# Interface substitutions in a minibinder against a peptidase A2 domain-containing protein

The target is a peptidase A2 domain-containing protein from the PVC group, possibly a single domain of it.

Target sequence: MICYSYNQQVTRPAPFVHVTIQPPGGGASVPDLPALLDTAADTAADMTVIPARVAEQLQLVPLDEVPIGGFDGRISWVPTYLVQLTLRVSDPVVIRIIASRDEPYVLLGREVLNGHRILLDGPRLRLELD

Starting binder sequence: NSIDLTSPVEVDKNGKIKKYNGTLKVDSLDDMDDVFEIVEREQPDLKVEIYEVEKVDDKETGIKYVVSFVKDGKRYAFQVVKN

A model of the two together, with the target as the first chain:
Amino acid sequence: MICYSYNQQVTRPAPFVHVTIQPPGGGASVPDLPALLDTAADTAADMTVIPARVAEQLQLVPLDEVPIGGFDGRISWVPTYLVQLTLRVSDPVVIRIIASRDEPYVLLGREVLNGHRILLDGPRLRLELD
Amino acid sequence: NSIDLTSPVEVDKNGKIKKYNGTLKVDSLDDMDDVFEIVEREQPDLKVEIYEVEKVDDKETGIKYVVSFVKDGKRYAFQVVKN
């Protein structure tokens, strides 16, 4: 069991953890990326989003495309990638993710979050992750 | 109580920390909430985005918790023991 303080350097303090992203076969990784616990993934997808710079650094190869709906109902088709994602308390998992040029940190989607017991203690600005 | 944050932690090939940035020895340590309070008291100038507190409870060494964080892309960590 590990406890994180909320990230208080964002506009409103938010529950962040650290993750490591690497190609699905292993190899070089990008360690200790800040990751927001986000149960409402941006569009209708429950997928994890990574900063595009991370996908470029790891030279990830696109897998397929998924439709992403915007607030206005417009559909964009975006490439997906396979990665290994590691939380400090768990084994790596292989997941399908998308990359965004607009996000400075990882957005952890429900596919990852549903694998853990998570306690958000907003009044104390802390979270616990099992 | 001596914590040296000039260099990041050293880890082995399995990700296990080989050398910590020091150890805090405290007289009272009942739960994890005490650890956060102790960090704020003992390191008031430490401004990091996210603190991590891991419960270890190593009976052989007396280490109860490990506090860690990332600053400028590098990881730092220190141990907490009860006197």

All structures and binding outcomes here are computed predictions, with no measurements behind them.

## The pairing strand and its neighbouring loop and helix

The first variant, D33→E + Y51→F, is predicted to be neutral, so the starting design remains the current lead. In binder helix 1, the longer E33 preserves the salt bridges to target R124 and R126. In strand 2, F51 retains the backbone hydrogen bonds and packing with target S5, none of which needs the tyrosine hydroxyl.

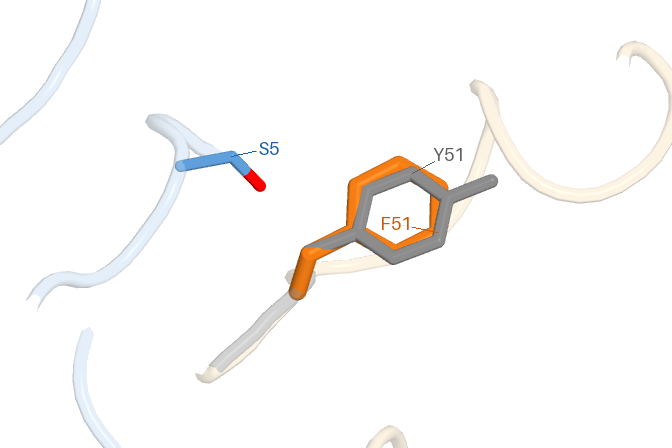
Y51→F beside target S5, with the old side chain in gray, the new one in orange and the target in blue. Here and below, any dashes link polar atoms that lie close in one sampled model; the description keeps to bonds found in a majority of the models.

With E49→Y + I50→F, computed binding goes up, and this variant becomes the current lead. In the binder loop before strand 2, F50 keeps the isoleucine's contacts with target Y4, N7, F16 and H18 and extends to V17 and P34. Y49 exchanges packing against target N7 and Q9 for a backbone hydrogen bond to S5. Either substitution could account for the gain.

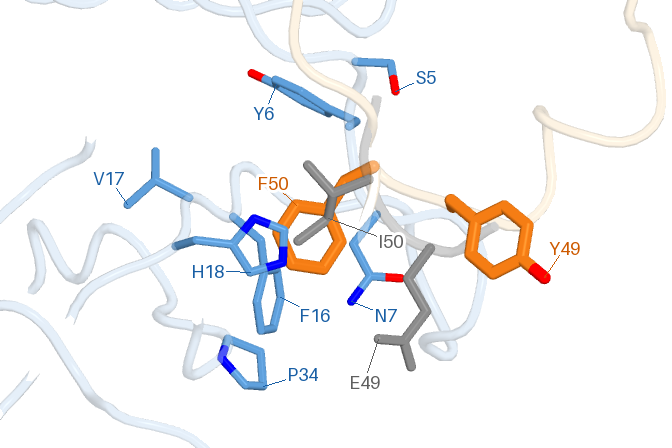
I50→F + E49→Y among target S5, N7, F16, H18 and P34.

F36→D + F50→S gives a large predicted loss and is discarded. Binder F36, in helix 1, lies against target C3, Y4, S5 and R126, whereas aspartate offers only a salt bridge to R126. S50 hydrogen-bonds to the target S5 backbone and touches N7, but leaves the surface around F16 and H18. The new polar bonds appear to be poor compensation for the lost packing.

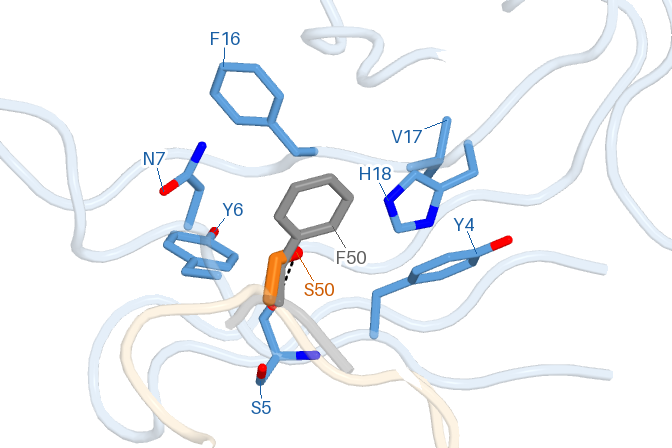
F50→S with target Y4, S5, N7, F16 and H18.

F36→M + Y49→F + R75→H is predicted to destabilize the complex strongly. M36 keeps most of the ring's partners but misses target Y4, and F49 loses the backbone hydrogen bond to target S5. In binder strand 4, H75 replaces a salt bridge to target D32 with a hydrogen bond and packing, as suits a mostly uncharged side chain. The cost cannot be assigned to any one substitution.

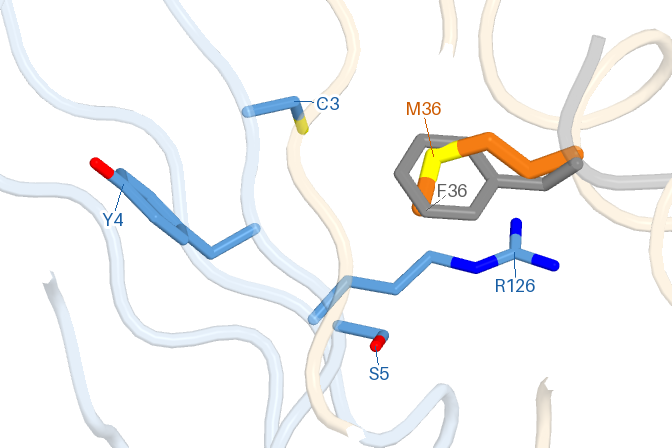
F36→M facing target C3, Y4, S5 and R126.

Computed binding goes down with E52→M + V53→K, both in strand 2. Methionine still rests against target I2, Y4 and R88, but cannot reproduce the glutamate's hydrogen bond to Y4 or salt bridge to R88. K53 maintains backbone pairing with target C3. The missing polar bonds may matter, as may placing a charged lysine where a strand-favoring valine stood.

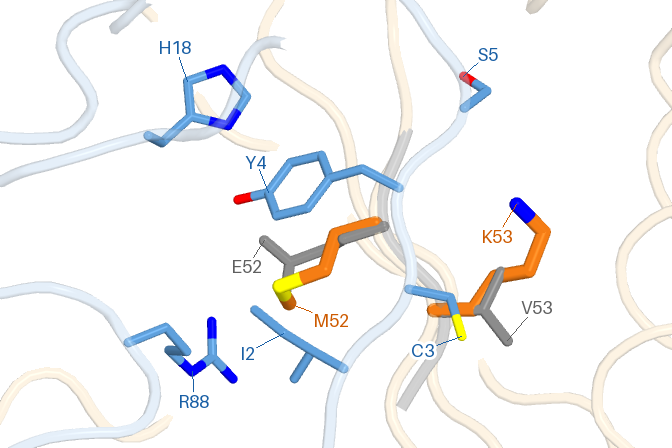
E52→M + V53→K alongside target I2, C3, Y4 and R88.

The K47→N + F50→Y variant is predicted to bind worse. Position 47, in binder helix 2, gives up only a marginal contact with target Q8. Y50 retains the phenylalanine's packing and adds hydrogen bonds to target H18 and the V17 backbone, while binder Y49 loses its bond to target S5. Removing the hydroxyl from water may cost more than the new bonds return.

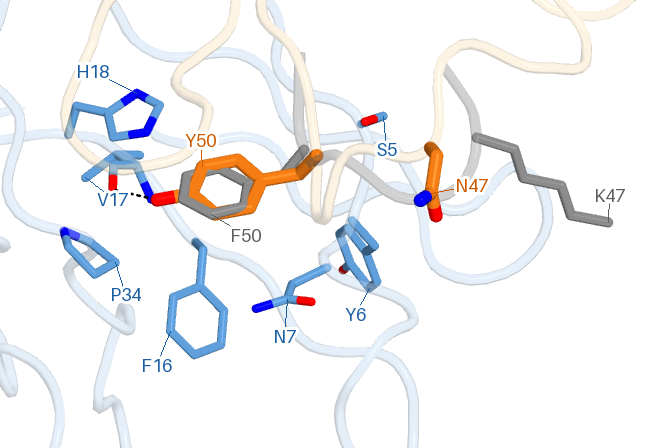
F50→Y + K47→N near target N7, F16, V17, H18 and P34.

## The charged patch and the face of helix 1

Y49→D + E52→R leaves computed binding about level, and the current lead stays. R52 loses the salt bridge to target R88 but still contacts I2 and hydrogen-bonds to Y4. D49 trades the bond to target S5 for backbone pairing with Q8, and binder K55 now pairs with target M1. The salt bridge therefore seems replaceable, at least when other bonds form.

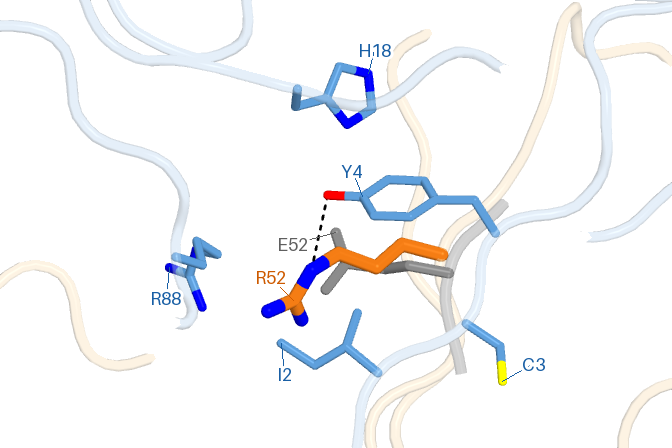
E52→R with target I2, Y4, H18 and R88.

F36→H + R75→H is predicted to be strongly deleterious. The more polar ring at position 36 retains target R126 but withdraws from C3, Y4 and S5. H75 again makes a hydrogen bond to target D32 in place of the salt bridge. Both variants containing H75 fare very poorly, although both also replace F36.

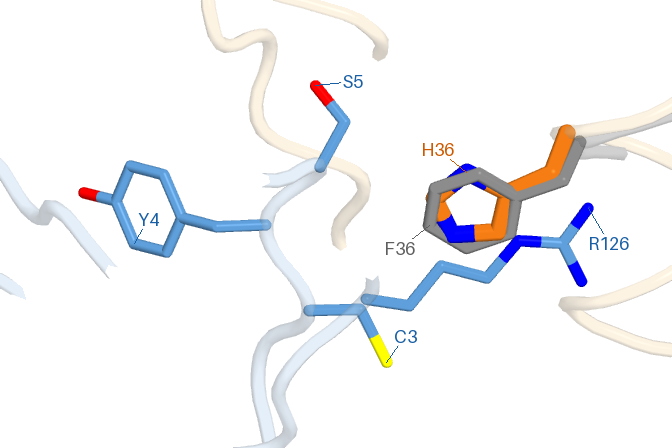
F36→H opposite target C3, Y4, S5 and R126.

E54→V + R75→K brings no appreciable predicted change and is not retained. In strand 2, valine touches target I2 as glutamate does. K75 loses the salt bridge to target D32 and remains near the like-charged R88. This suggests that losing that bridge is not enough to explain the results with H75.

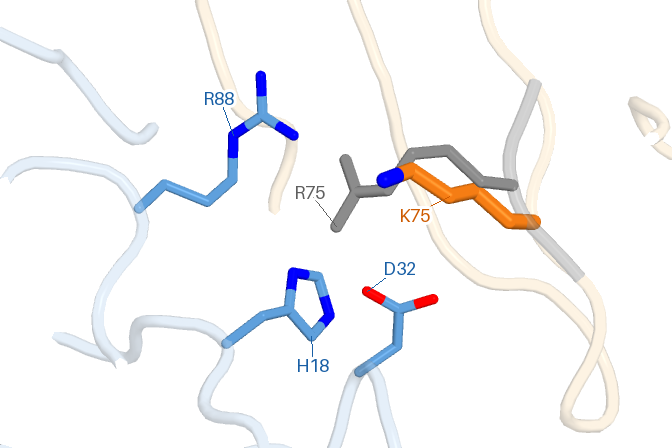
R75→K near target H18, D32 and R88.

A predicted loss follows F36→W + R75→L. Tryptophan meets the same target residues as phenylalanine, but neighbouring binder M32 loses contact with target M1, perhaps because the bulkier ring shifts the helix. Leucine only grazes target D32 and brings a nonpolar group to a charged patch, which could also contribute.

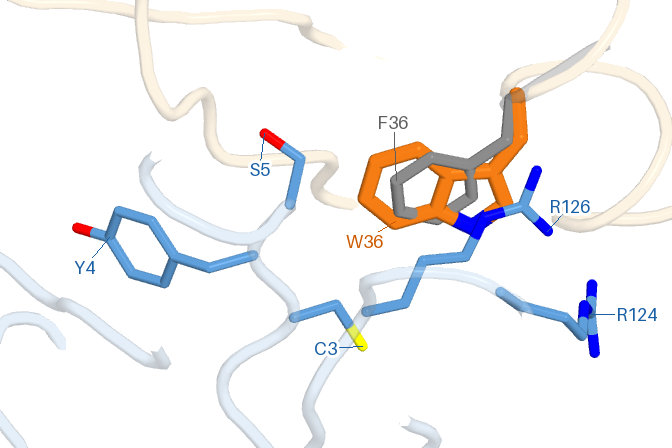
F36→W with target C3, Y4, S5, R124 and R126.

F36→I + K59→E is predicted to be neutral, leaving the current lead in place. Binder loop position 59 has no persistent target contact in either form. I36 touches only target R126, as H36 does in a much poorer variant. Contacts alone do not explain that difference, which may reflect isoleucine's hydrophobicity or the retention of binder R75.

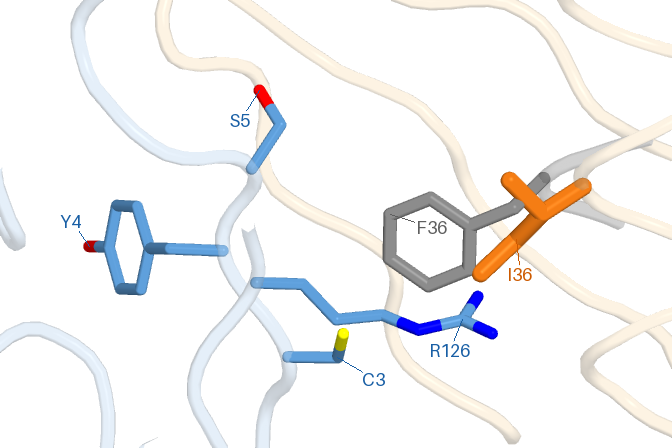
F36→I beside target C3, Y4, S5 and R126.

For F36→Y + V70→R + R75→W, computed binding goes down. Y36 loses target C3, and binder M32 separates from target M1. In strand 3, R70 keeps the valine's contacts with target H18 and D32 and forms a salt bridge to D32. W75 gives up its position's bridge but hydrogen-bonds to target D32 and lies against H18 and R88. The added contacts apparently fail to offset poorer helix packing or possible crowding.

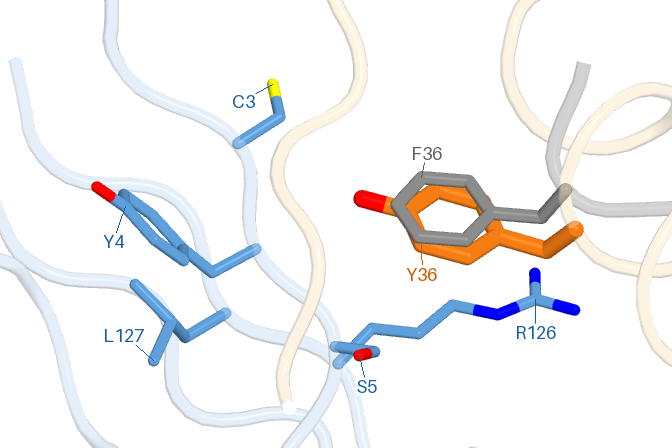
F36→Y with target C3, Y4, S5, R126 and L127.

## The loop facing target F16 and H18, and its flanks

I17→E + F50→L is predicted to bind far worse. E17, in another binder loop, turns a glancing contact with target R88 into a salt bridge. L50 still meets target Y4, F16, V17 and H18 but no longer reaches N7 or P34. These modest changes do not readily explain so large a loss; leucine's shape or the removal of nonpolar I17 may be involved.

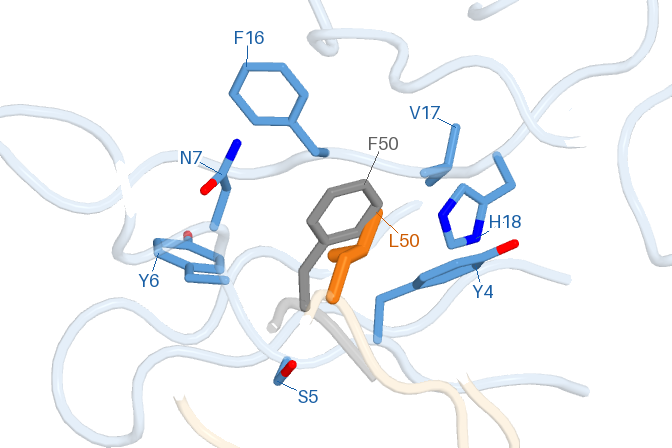
F50→L among target Y4, N7, F16, V17 and H18.

F50→A + E52→D is predicted to destabilize the complex. The alanine methyl reaches only target N7 and F16, while D52 keeps the salt bridge to target R88 but loses the hydrogen bond to Y4. Reduced packing is a plausible cause. The loss is milder than in the leucine variant, however, so size at position 50 cannot by itself order these results.

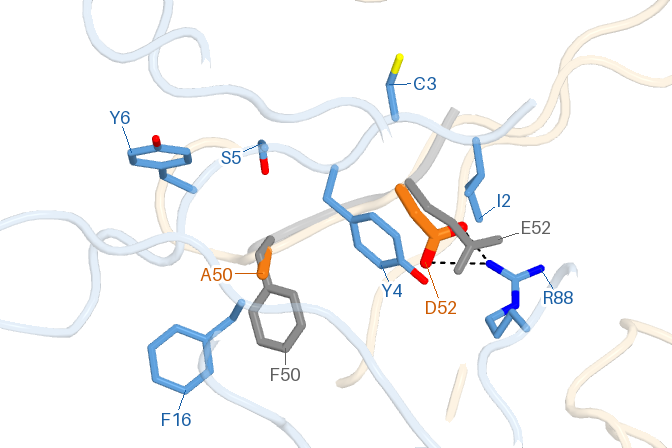
F50→A + E52→D with target I2, Y4, F16 and R88.

Computed binding drops sharply with F36→A + Y49→L + F50→W. A36 keeps only target R126, and L49 barely reaches target S5, losing the backbone hydrogen bond. W50 meets the same target residues as phenylalanine. A gap left by alanine or strain from the larger ring could be responsible, but the variant does not separate them.

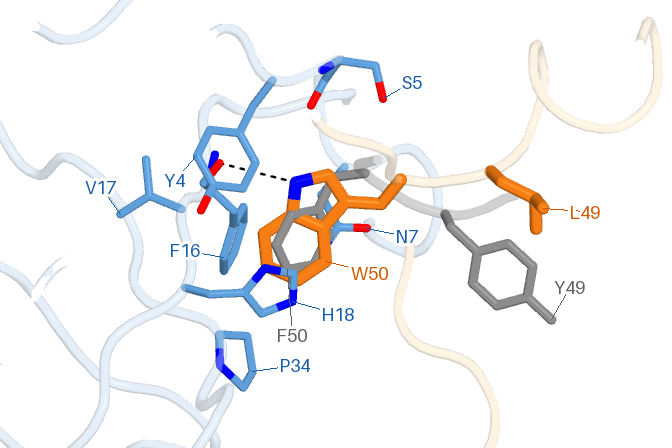
F50→W + Y49→L near target Y4, S5, F16, H18 and P34.

V11→Y + V48→N + Y51→F is predicted to be beneficial, and all three substitutions join Y49 and F50 in the current lead. Binder loop position 11 has no stable target contact before or after. In helix 2, N48 only brushes target Q9, where valine makes a backbone hydrogen bond, and F51 preserves the interactions with target S5. The contacts do not explain the gain, which might arise within the binder's own fold.

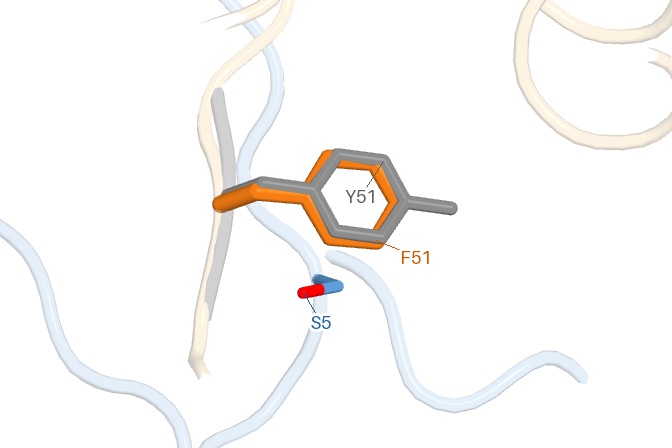
Y51→F next to target S5.

K47→Y + F50→I yields a predicted gain and becomes the current lead. Like the lysine, Y47 only skims target Q8 and Q9. Isoleucine, the starting residue at position 50, holds target N7, F16 and H18 while releasing Y4, V17 and P34. Nearby, binder Y49 regains its bond to target S5, binder E52 moves its hydrogen bond from target Y4 to H18, and binder E54 bridges to target R88. The strand may sit more favorably, though neither substitution can be credited alone.

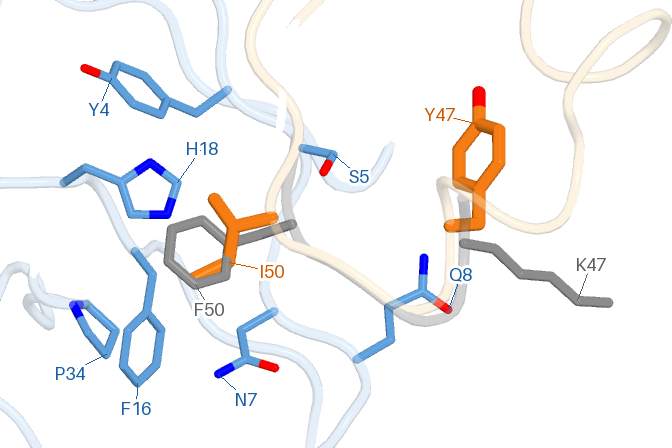
F50→I + K47→Y with target N7, Q8, F16, H18 and P34.

I50→E + F51→Q produces a large predicted loss and is not carried forward. E50 hydrogen-bonds to target N7 but abandons F16 and H18. Q51 keeps the backbone bonds to target S5 without the ring's packing. Backbone pairing thus seems insufficient when both of these side chains become polar.

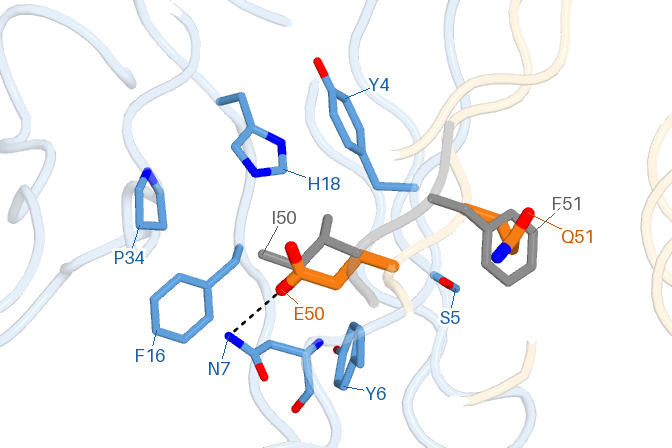
I50→E + F51→Q facing target S5, N7, F16 and H18.

## The interface as a whole

The best design carries V11→Y + K47→Y + V48→N + E49→Y + Y51→F. It is predicted to bind far better than the starting design, and its interface is modelled with confidence.

Final binder sequence: NSIDLTSPVEYDKNGKIKKYNGTLKVDSLDDMDDVFEIVEREQPDLYNYIFEVEKVDDKETGIKYVVSFVKDGKRYAFQVVKN

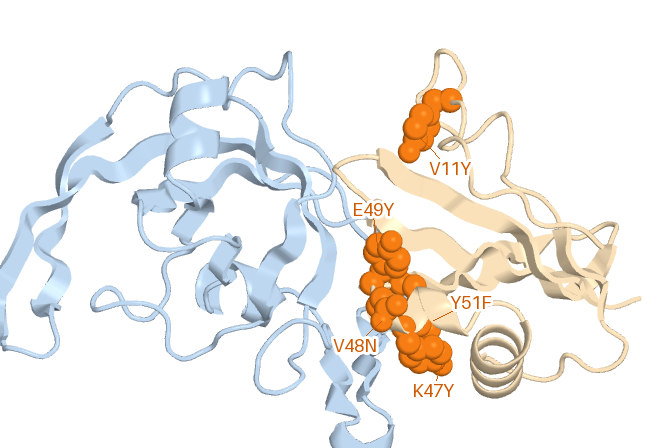
The final complex, with the target in pale blue, the binder in pale orange and the side chains that differ from the start as orange spheres.

The predictions favor a binder strand that pairs with target C3 and S5 through the backbones of positions 53 and 51, supported by hydrophobic side chains. Position 51 accepts phenylalanine or tyrosine. Position 50 does best with isoleucine or phenylalanine against target N7, F16 and H18, and position 36 with phenylalanine or isoleucine beside target R126. Binder M32 covers target M1 and C3.

Around this core, the best model matches charges: binder D33 with target R124 and R126, binder E52 and E54 with target R88, and binder R75 with target D32. These positions appear more forgiving, since variants containing E33, R52, or V54 with K75 are predicted to be neutral.

The predictions disfavor variants with very small or polar residues at binder positions 36 and 50, and those that enlarge either to tyrosine or tryptophan. Even the M36 and L50 variants fare poorly, so hydrophobicity is no guarantee. Because every variant combines substitutions, these preferences remain inferences, but they argue against trading well-fitted nonpolar packing for an extra hydrogen bond or salt bridge.